Tuning a minibinder against a DUF3887 protein

The target was a DUF3887 domain-containing protein from Pseudodesulfovibrio.

Target sequence: MRIRYYLATGLLVLLLASPSPSAAFEASGWKQQGPEFHAEQFFDLMVEGRVEDAFKTLMGKERTDTVIELKQELERECEKSGNPLGYEQIFKQRVGKSLIRLRYLLLFPKMPKTFDIYYYNPDGQGWNLRTFTYGRDIKSAFNQ

The modelled site included a leucine-rich helix near the target's N-terminus (R4 to L15), an aromatic patch around W30, F37 and H38, and a largely polar stretch running from E40 to T57.

The binder was an 80-residue helical minibinder that initially could not be placed on the target with confidence.

Starting sequence: MASLKEDLEALKGADPERKKRIFRILAFENAEYSEEEKRQIVEAMFEYAEDEEELAEYAAFFRGMPTVERLFAEVARELA

Computed backbone of the complex, before any changes:
Amino acid sequence: MRIRYYLATGLLVLLLASPSPSAAFEASGWKQQGPEFHAEQFFDLMVEGRVEDAFKTLMGKERTDTVIELKQELERECEKSGNPLGYEQIFKQRVGKSLIRLRYLLLFPKMPKTFDIYYYNPDGQGWNLRTFTYGRDIKSAFNQ
Amino acid sequence: MASLKEDLEALKGADPERKKRIFRILAFENAEYSEEEKRQIVEAMFEYAEDEEELAEYAAFFRGMPTVERLFAEVARELA
Repeated sequence: MRIRYYLATGLLVLLLASPSPSAAFEASGWKQQGPEFHAEQFFDLMVEGRVEDAFKTLMGKERTDTVIELKQELERECEKSGNPLGYEQIFKQRVGKSLIRLRYLLLFPKMPKTFDIYYYNPDGQGWNLRTFTYGRDIKSAFNQ
Repeated sequence: MASLKEDLEALKGADPERKKRIFRILAFENAEYSEEEKRQIVEAMFEYAEDEEELAEYAAFFRGMPTVERLFAEVARELA
């Protein structure tokens, strides 16, 4: 349980020396930490079986029919096949400094599900989710 | 949504990957926690980290969050 205090103190100094985001960062967190921080919260919650919470992080308060249908589909998959065993990033594409596309596999026991998630940061002040796509077919992991 | 208490209880006996996952979730939700709750999270980092590498990984998820950074220093001093 107890870790080495001297080393922990040294690690604290190192962490505090890291670049700090703006004060607004503490309110939202992920926009300064970056796209992977945000995307992986969604997948962490999915692996924990917390599908409702996962979609709150991905979409915030927005409730389109497409998002609702996807959430329900994933809830059924968790009930039928078990929670995802994990996830992995299989693709990262940058276009300039302002656009990032991340591709993840969400590893359900019988079949992966593919997510492409697009982030935009035009002024360097923080990332914003722009859109995502979802692939049910394993072939979607291999397409462009 | 799981309460902080439930998330902290999940750390008990969790493997290293699950512990990291839980702390990442807590870091994402940081703005929703009171200062006392943030202290509980920091105390859990020290309690459940098996070594300095794990402690550094957990703390890194909270980088740039001044309240947690301050509390980390306070708890570290108290344990010294």

In each trial, a script chose mutations and applied them to the current lead, meaning the best design so far. All structures and outcomes came from computation, and none was measured in an experiment.

1. M1->S/E47->D/A76->N changed the binder's first residue and positions in helices 3 and 5, none of which had reliable contacts to begin with. The variant scored about level with the starting design, which remained the current lead. Binder N76 grazed target Y5 and T9, while S1 and D47 made no consistent contact, so the new side chains were probably too peripheral to matter.

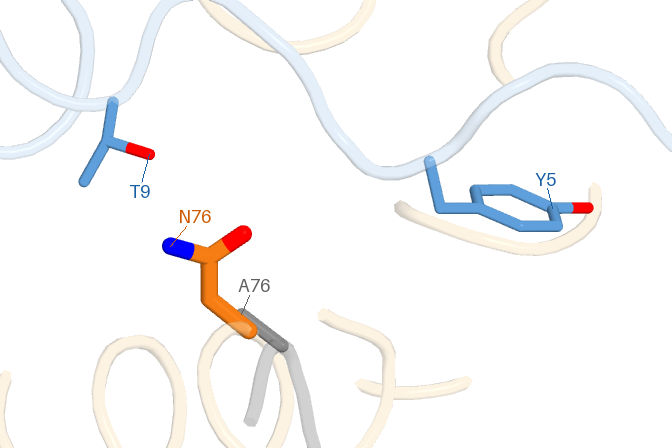
A76->N is shown near target Y5 and T9, with the old side chain in gray, the new one in orange and target residues in blue. Only one of the repeated predictions is pictured each time, with dashes for its possible hydrogen bonds; the discussion ignores those that don't recur across predictions.

2. R24->Q/I25->P replaced two neighbors in binder helix 2, whose partners on the target were undefined. Predicted affinity decreased, and the mutations were dropped. The variant had no dependable placement either. Proline lacks the backbone NH that a helix uses for hydrogen bonding and may have distorted this one, although losing the arginine could also have mattered.

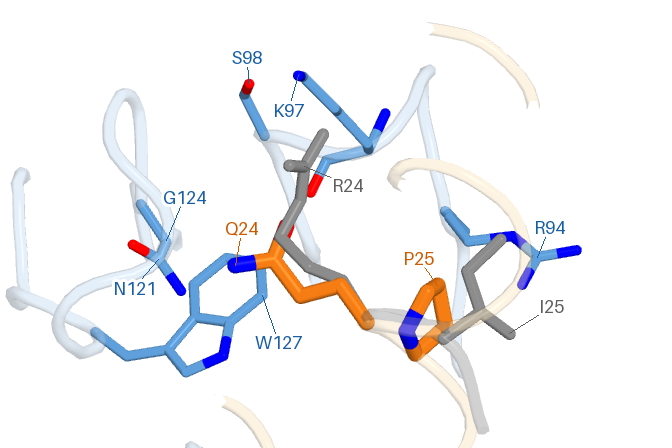
R24->Q/I25->P is shown with the old binder overlaid on the new pose, near target R94, K97, S98 and W127.

3. R18->L/A31->V made both ends of binder helix 2 more hydrophobic, at positions with no established contacts. The calculation disfavored the pair, so the starting design stayed. The binding mode remained uncertain, leaving no contacts to explain the result.

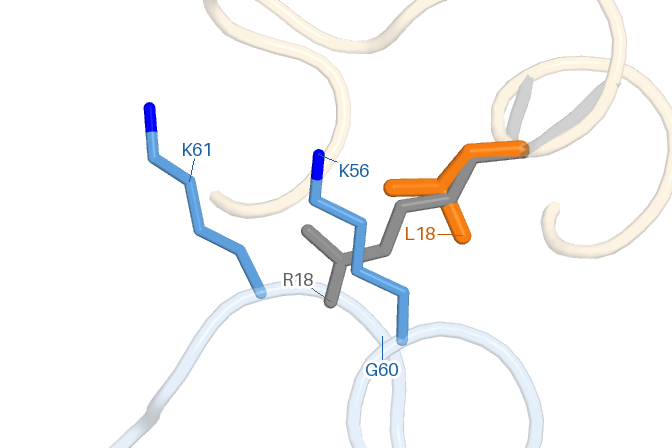
R18->L is shown with the old binder overlaid on the new pose, near target K56, G60 and K61.

4. F28->M/E50->L exchanged an aromatic ring in binder helix 2 for a flexible chain, and a loop acid for leucine. Neither original residue had a known partner. This variant scored below the starting design and was set aside. Its position on the target was unresolved, so neither mutation could be singled out.

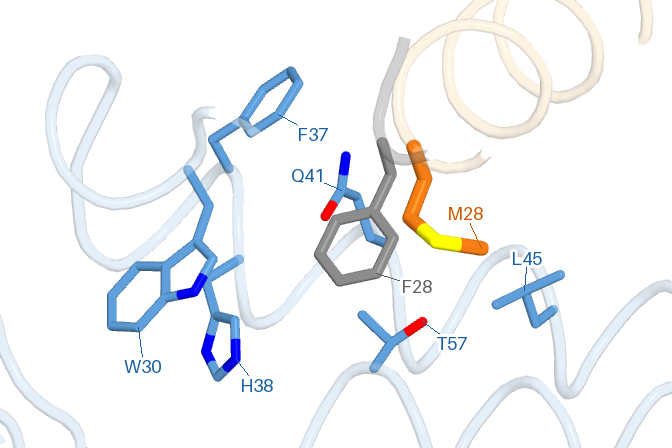
F28->M is shown among target W30, F37, H38, Q41, L45 and T57.

5. E29->H/E57->Q/A59->V removed two negative charges and enlarged a small side chain, in binder helices 2 and 4. None of the old residues had assignable contacts. Predicted affinity increased, and the variant became the current lead. In the complex that now took shape, binder H29 hydrogen-bonded to target Q41 and binder V59 rested against target L15, while binder Q57 had no regular partner. The added hydrophobic contact may have helped, as may the reduced negative charge near an acidic target helix, but the three mutations were not tested separately.

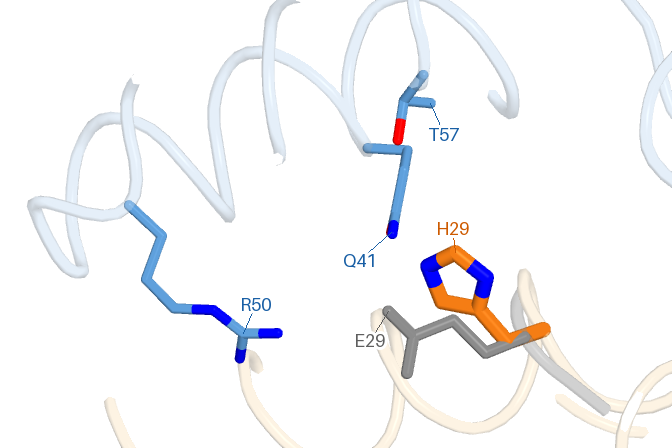
E29->H is shown with target Q41, R50 and T57.

6. I25->R/F28->L/E50->K altered two binder residues in helix 2 and one in a loop. I25 had lain against target D44 and L45, F28 had nestled among target W30, F37, H38, Q41 and T57, and E50 had lacked a lasting contact. The set was predicted to weaken binding greatly and was discarded. The binder no longer had a well-defined position. Leucine probably could not fill the aromatic pocket as a phenyl ring did, and arginine may have fitted poorly beside target L45.

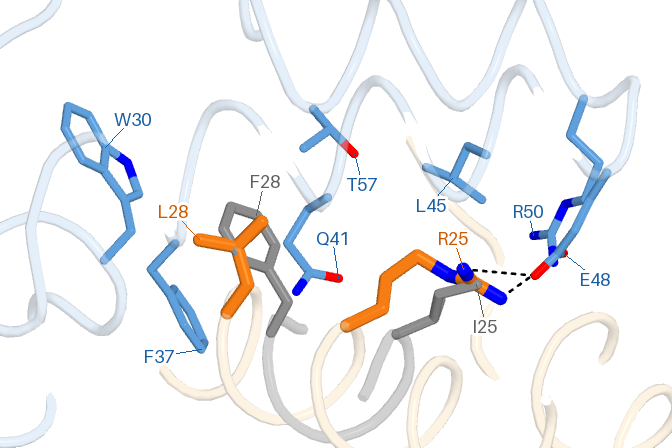
I25->R/F28->L is shown with target residues including W30, F37, Q41, L45 and E48.

7. D7->E/F28->T/F72->R involved three binder helices. D7 had formed a salt bridge with target R50, F28 had occupied the aromatic pocket, and F72 had brushed target L12. The variant scored far below the current lead and was not kept. No trustworthy contacts remained. Plausibly, threonine was too small and polar for the pocket, or arginine was unsuited to the target's leucine-rich helix.

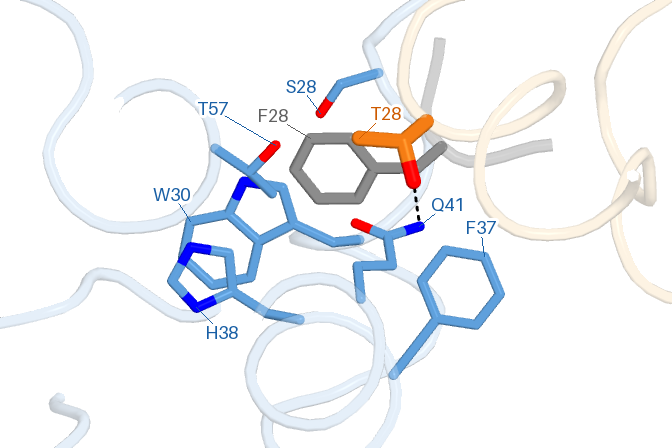
F28->T is shown with target S28, W30, F37, H38, Q41 and T57.

8. K5->E/D7->Y changed binder helix 1, where K5 had no persistent contact and D7 had paired with target R50. The calculation favored this combination, making it the current lead. Binder Y7 now lay against target R50, while binder E5 found no stable partner. Elsewhere, binder R24 gained contacts with target F37 and E40, including a salt bridge to the latter, and binder H29 lost its hydrogen bond to target Q41. A tyrosine ring can sit well along an arginine, and the benefit may have come partly from a small repositioning of helix 2.

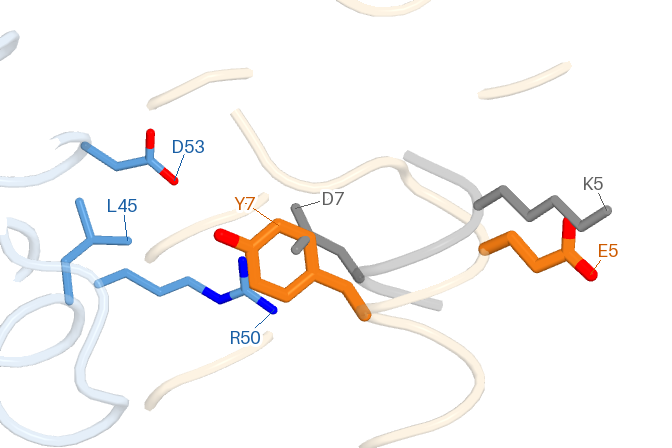
K5->E/D7->Y is shown with target L45, R50 and D53.

9. R24->V/V59->R/F72->I removed one binder arginine and introduced another. R24 had formed salt bridges with target E40 and D44, hydrogen-bonded to Y87 and leaned on F37 and Q41. Binder V59 had touched target L15, and binder F72 had covered target A8, L11, L12 and L15. Predicted affinity decreased sharply, so the current lead stood. The model could no longer settle on a placement. Valine could not supply arginine's polar bonds, and a charge beside target L15 may have added to the cost.

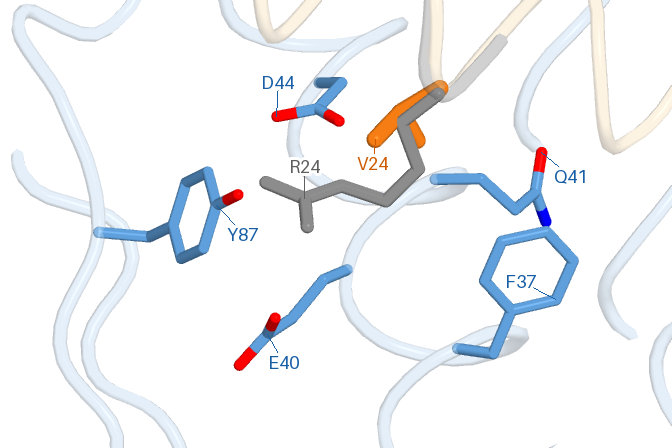
R24->V is shown with the variant overlaid on the earlier pose, beside target F37, E40, Q41, D44 and Y87.

10. D51->S/Y58->W replaced a binder loop acid that had skimmed target L7 and a helix 4 tyrosine with no consistent contact. The pair was predicted to strengthen binding and was carried forward. Binder S51 still only skimmed target L7, and binder W58 had no steady partner, but a salt bridge appeared between binder E6 and target R50. Contacts at the mutated positions did not explain the gain, which may have been indirect.

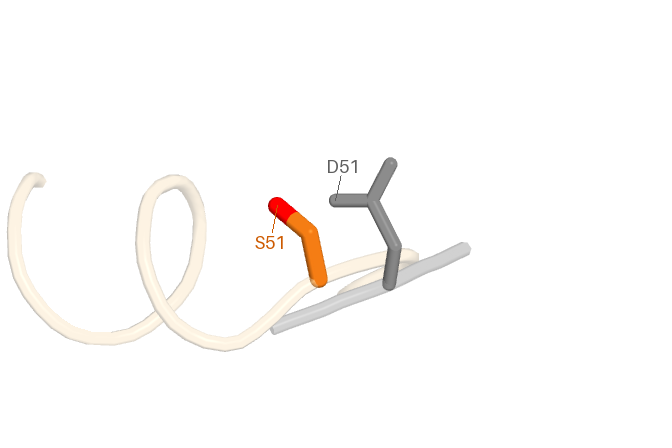
D51->S is shown with no target residue close enough to be drawn.

11. R24->N/F46->M affected binder helices 2 and 3. R24 had held its network around target E40, D44 and Y87, while F46 had contacted target A8 and made a backbone hydrogen bond to target R4. The calculation strongly disfavored the variant, and it was dropped. Its binding mode was unclear. Asparagine is polar but short and neutral, so it probably could not bridge the two acids, although the lost phenyl ring may have contributed too.

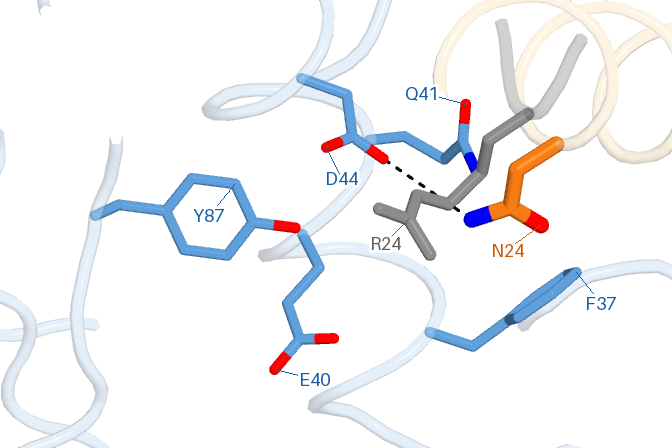
R24->N is shown with target F37, E40, Q41, D44 and Y87.

12. M1->V/I25->H/A56->Y changed three widely spaced binder positions. M1 had lightly touched target D53 and K56, I25 had sat against target D44 and L45, and A56 had just reached target L11. The result scored far below the current lead, which was retained. No reliable complex emerged. Histidine may have been too polar to replace isoleucine, or tyrosine too bulky for an alanine's space.

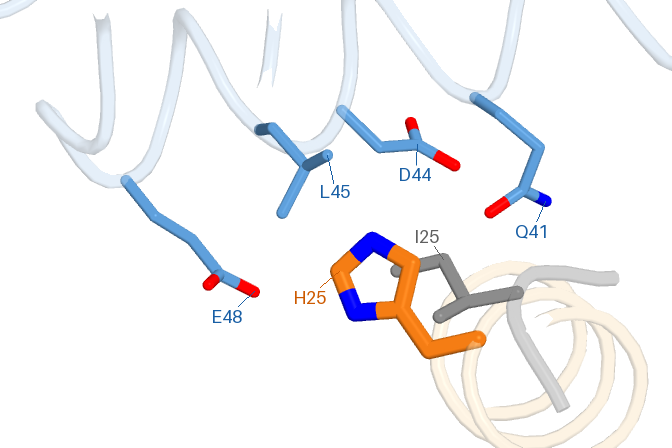
I25->H is shown with target Q41, D44, L45 and E48.

13. R24->S/A76->P replaced the binder arginine that had bridged target E40 and D44 and a helix 5 alanine that had grazed target A8. A large decrease in predicted affinity followed, and both mutations were rejected. The binder's placement became uncertain. Serine could not reproduce the salt bridges, and proline may have disrupted the end of helix 5.

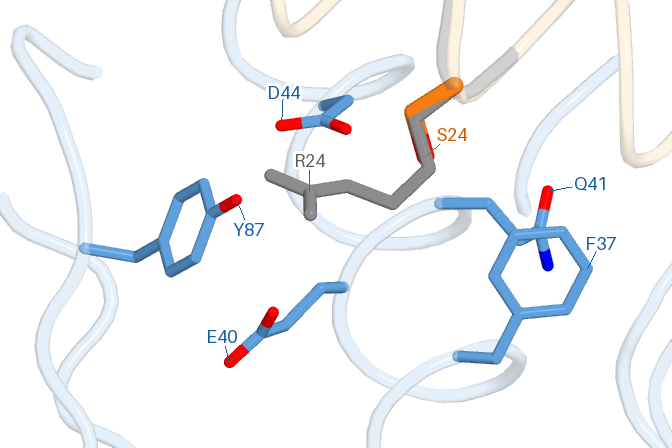
R24->S is shown with the variant overlaid on the earlier pose, beside target F37, E40, Q41, D44 and Y87.

14. I25->R/F28->Y/N30->V lay entirely in binder helix 2. I25 had contacted target D44 and L45, F28 had filled the pocket by target W30 and F37, and binder N30 had brushed target E26. These mutations were predicted to weaken binding severely and were not kept. The new contacts could not be assigned. Tyrosine preserved the ring, but its hydroxyl may have been hard to bury, and arginine at position 25 was again a suspect.

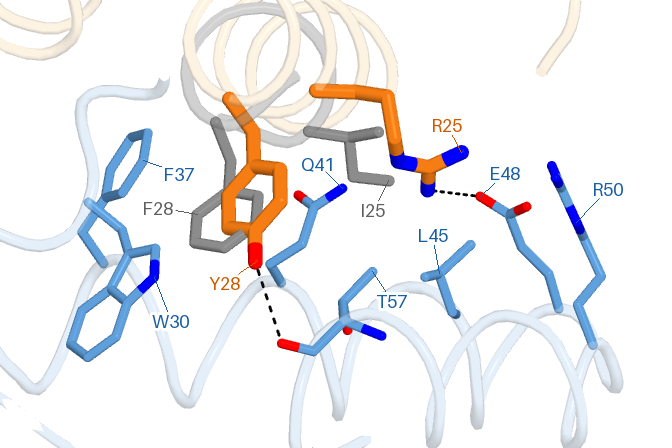
I25->R/F28->Y is shown with target residues including W30, F37, Q41, L45 and E48.

15. I25->R/F28->Y/A80->Q combined the same two mutations at the target's L45 and aromatic pocket with a change to binder A80, which had faintly touched target Y5. The calculation heavily disfavored this set, leaving the current lead in place. There was again no convincing placement. A similar result with a different third mutation pointed to the shared pair, without revealing which member mattered more.

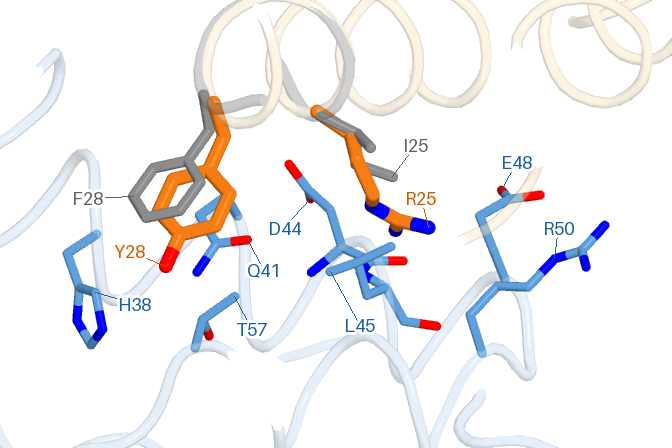
I25->R/F28->Y is shown with the variant overlaid on the earlier pose, near target residues including H38, Q41, D44 and L45.

16. E47->R/E52->Y/F72->R changed binder residues facing the target's N-terminal helix. E47 had made a backbone hydrogen bond to target R4, E52 had rested on target L7, and F72 had pressed against target L11 and L15. The variant scored far below the current lead and was discarded. It had no well-supported binding mode. Binder R47 may have repelled target R4, and binder R72 probably suited the leucines poorly, consistent with trial 7.

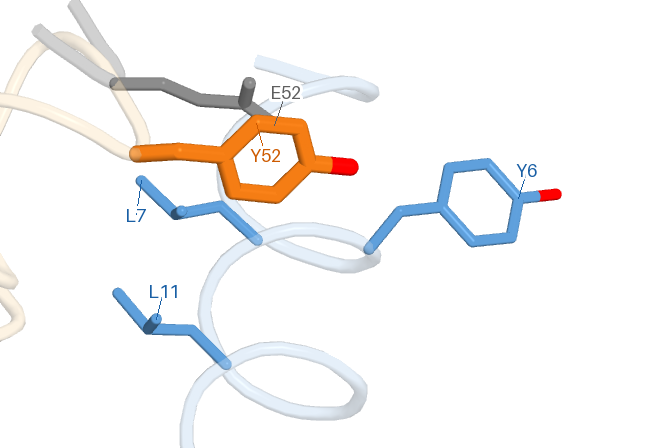
E52->Y is shown with target Y6, L7 and L11.

The best design came from trial 10 and carried K5->E/D7->Y/E29->H/D51->S/E57->Q/Y58->W/A59->V. It scored far above the start and had a confidently predicted interface, in which binder H29 again hydrogen-bonded to target Q41.

Final sequence: MASLEEYLEALKGADPERKKRIFRILAFHNAEYSEEEKRQIVEAMFEYAESEEELAQWVAFFRGMPTVERLFAEVARELA

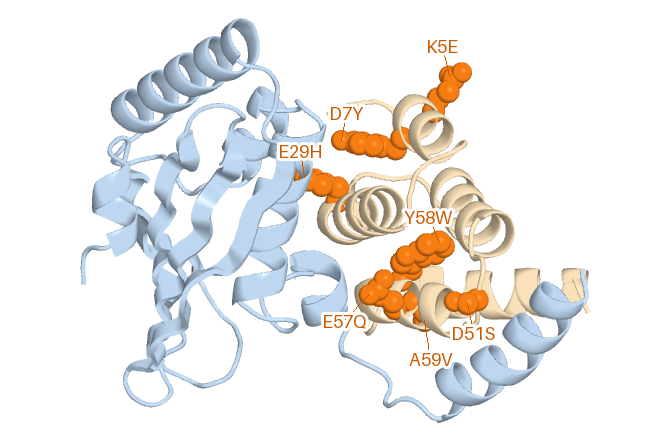
The whole final complex is shown with the target in pale blue, the binder in pale orange and side chains that differ from the start as orange spheres.

The predictions favored an interface centered on binder helix 2. Position 24 suited a long, positive side chain reaching target E40, D44 and Y87. Position 25 suited an aliphatic one against target D44 and L45, and position 28 a phenylalanine in the pocket lined by target W30, F37 and H38. Around this core, binder H29 offered a hydrogen bond to target Q41, binder R18 and R21 paired with target E48, and binder E6 paired with target R50. A second, hydrophobic patch set binder F46, L55, V59 and F72 against target A8, L11 and L15.

The calculation disfavored variants that shortened and neutralized binder R24, put arginine or histidine at position 25, or replaced F28, even with tyrosine. It also disfavored those with proline inside a helix or arginine facing the target's leucines. Every trial combined mutations, so these preferences were inferred from recurring patterns. All the gains in predicted affinity came from keeping binder R24, I25, F28 and F72 and adjusting other positions.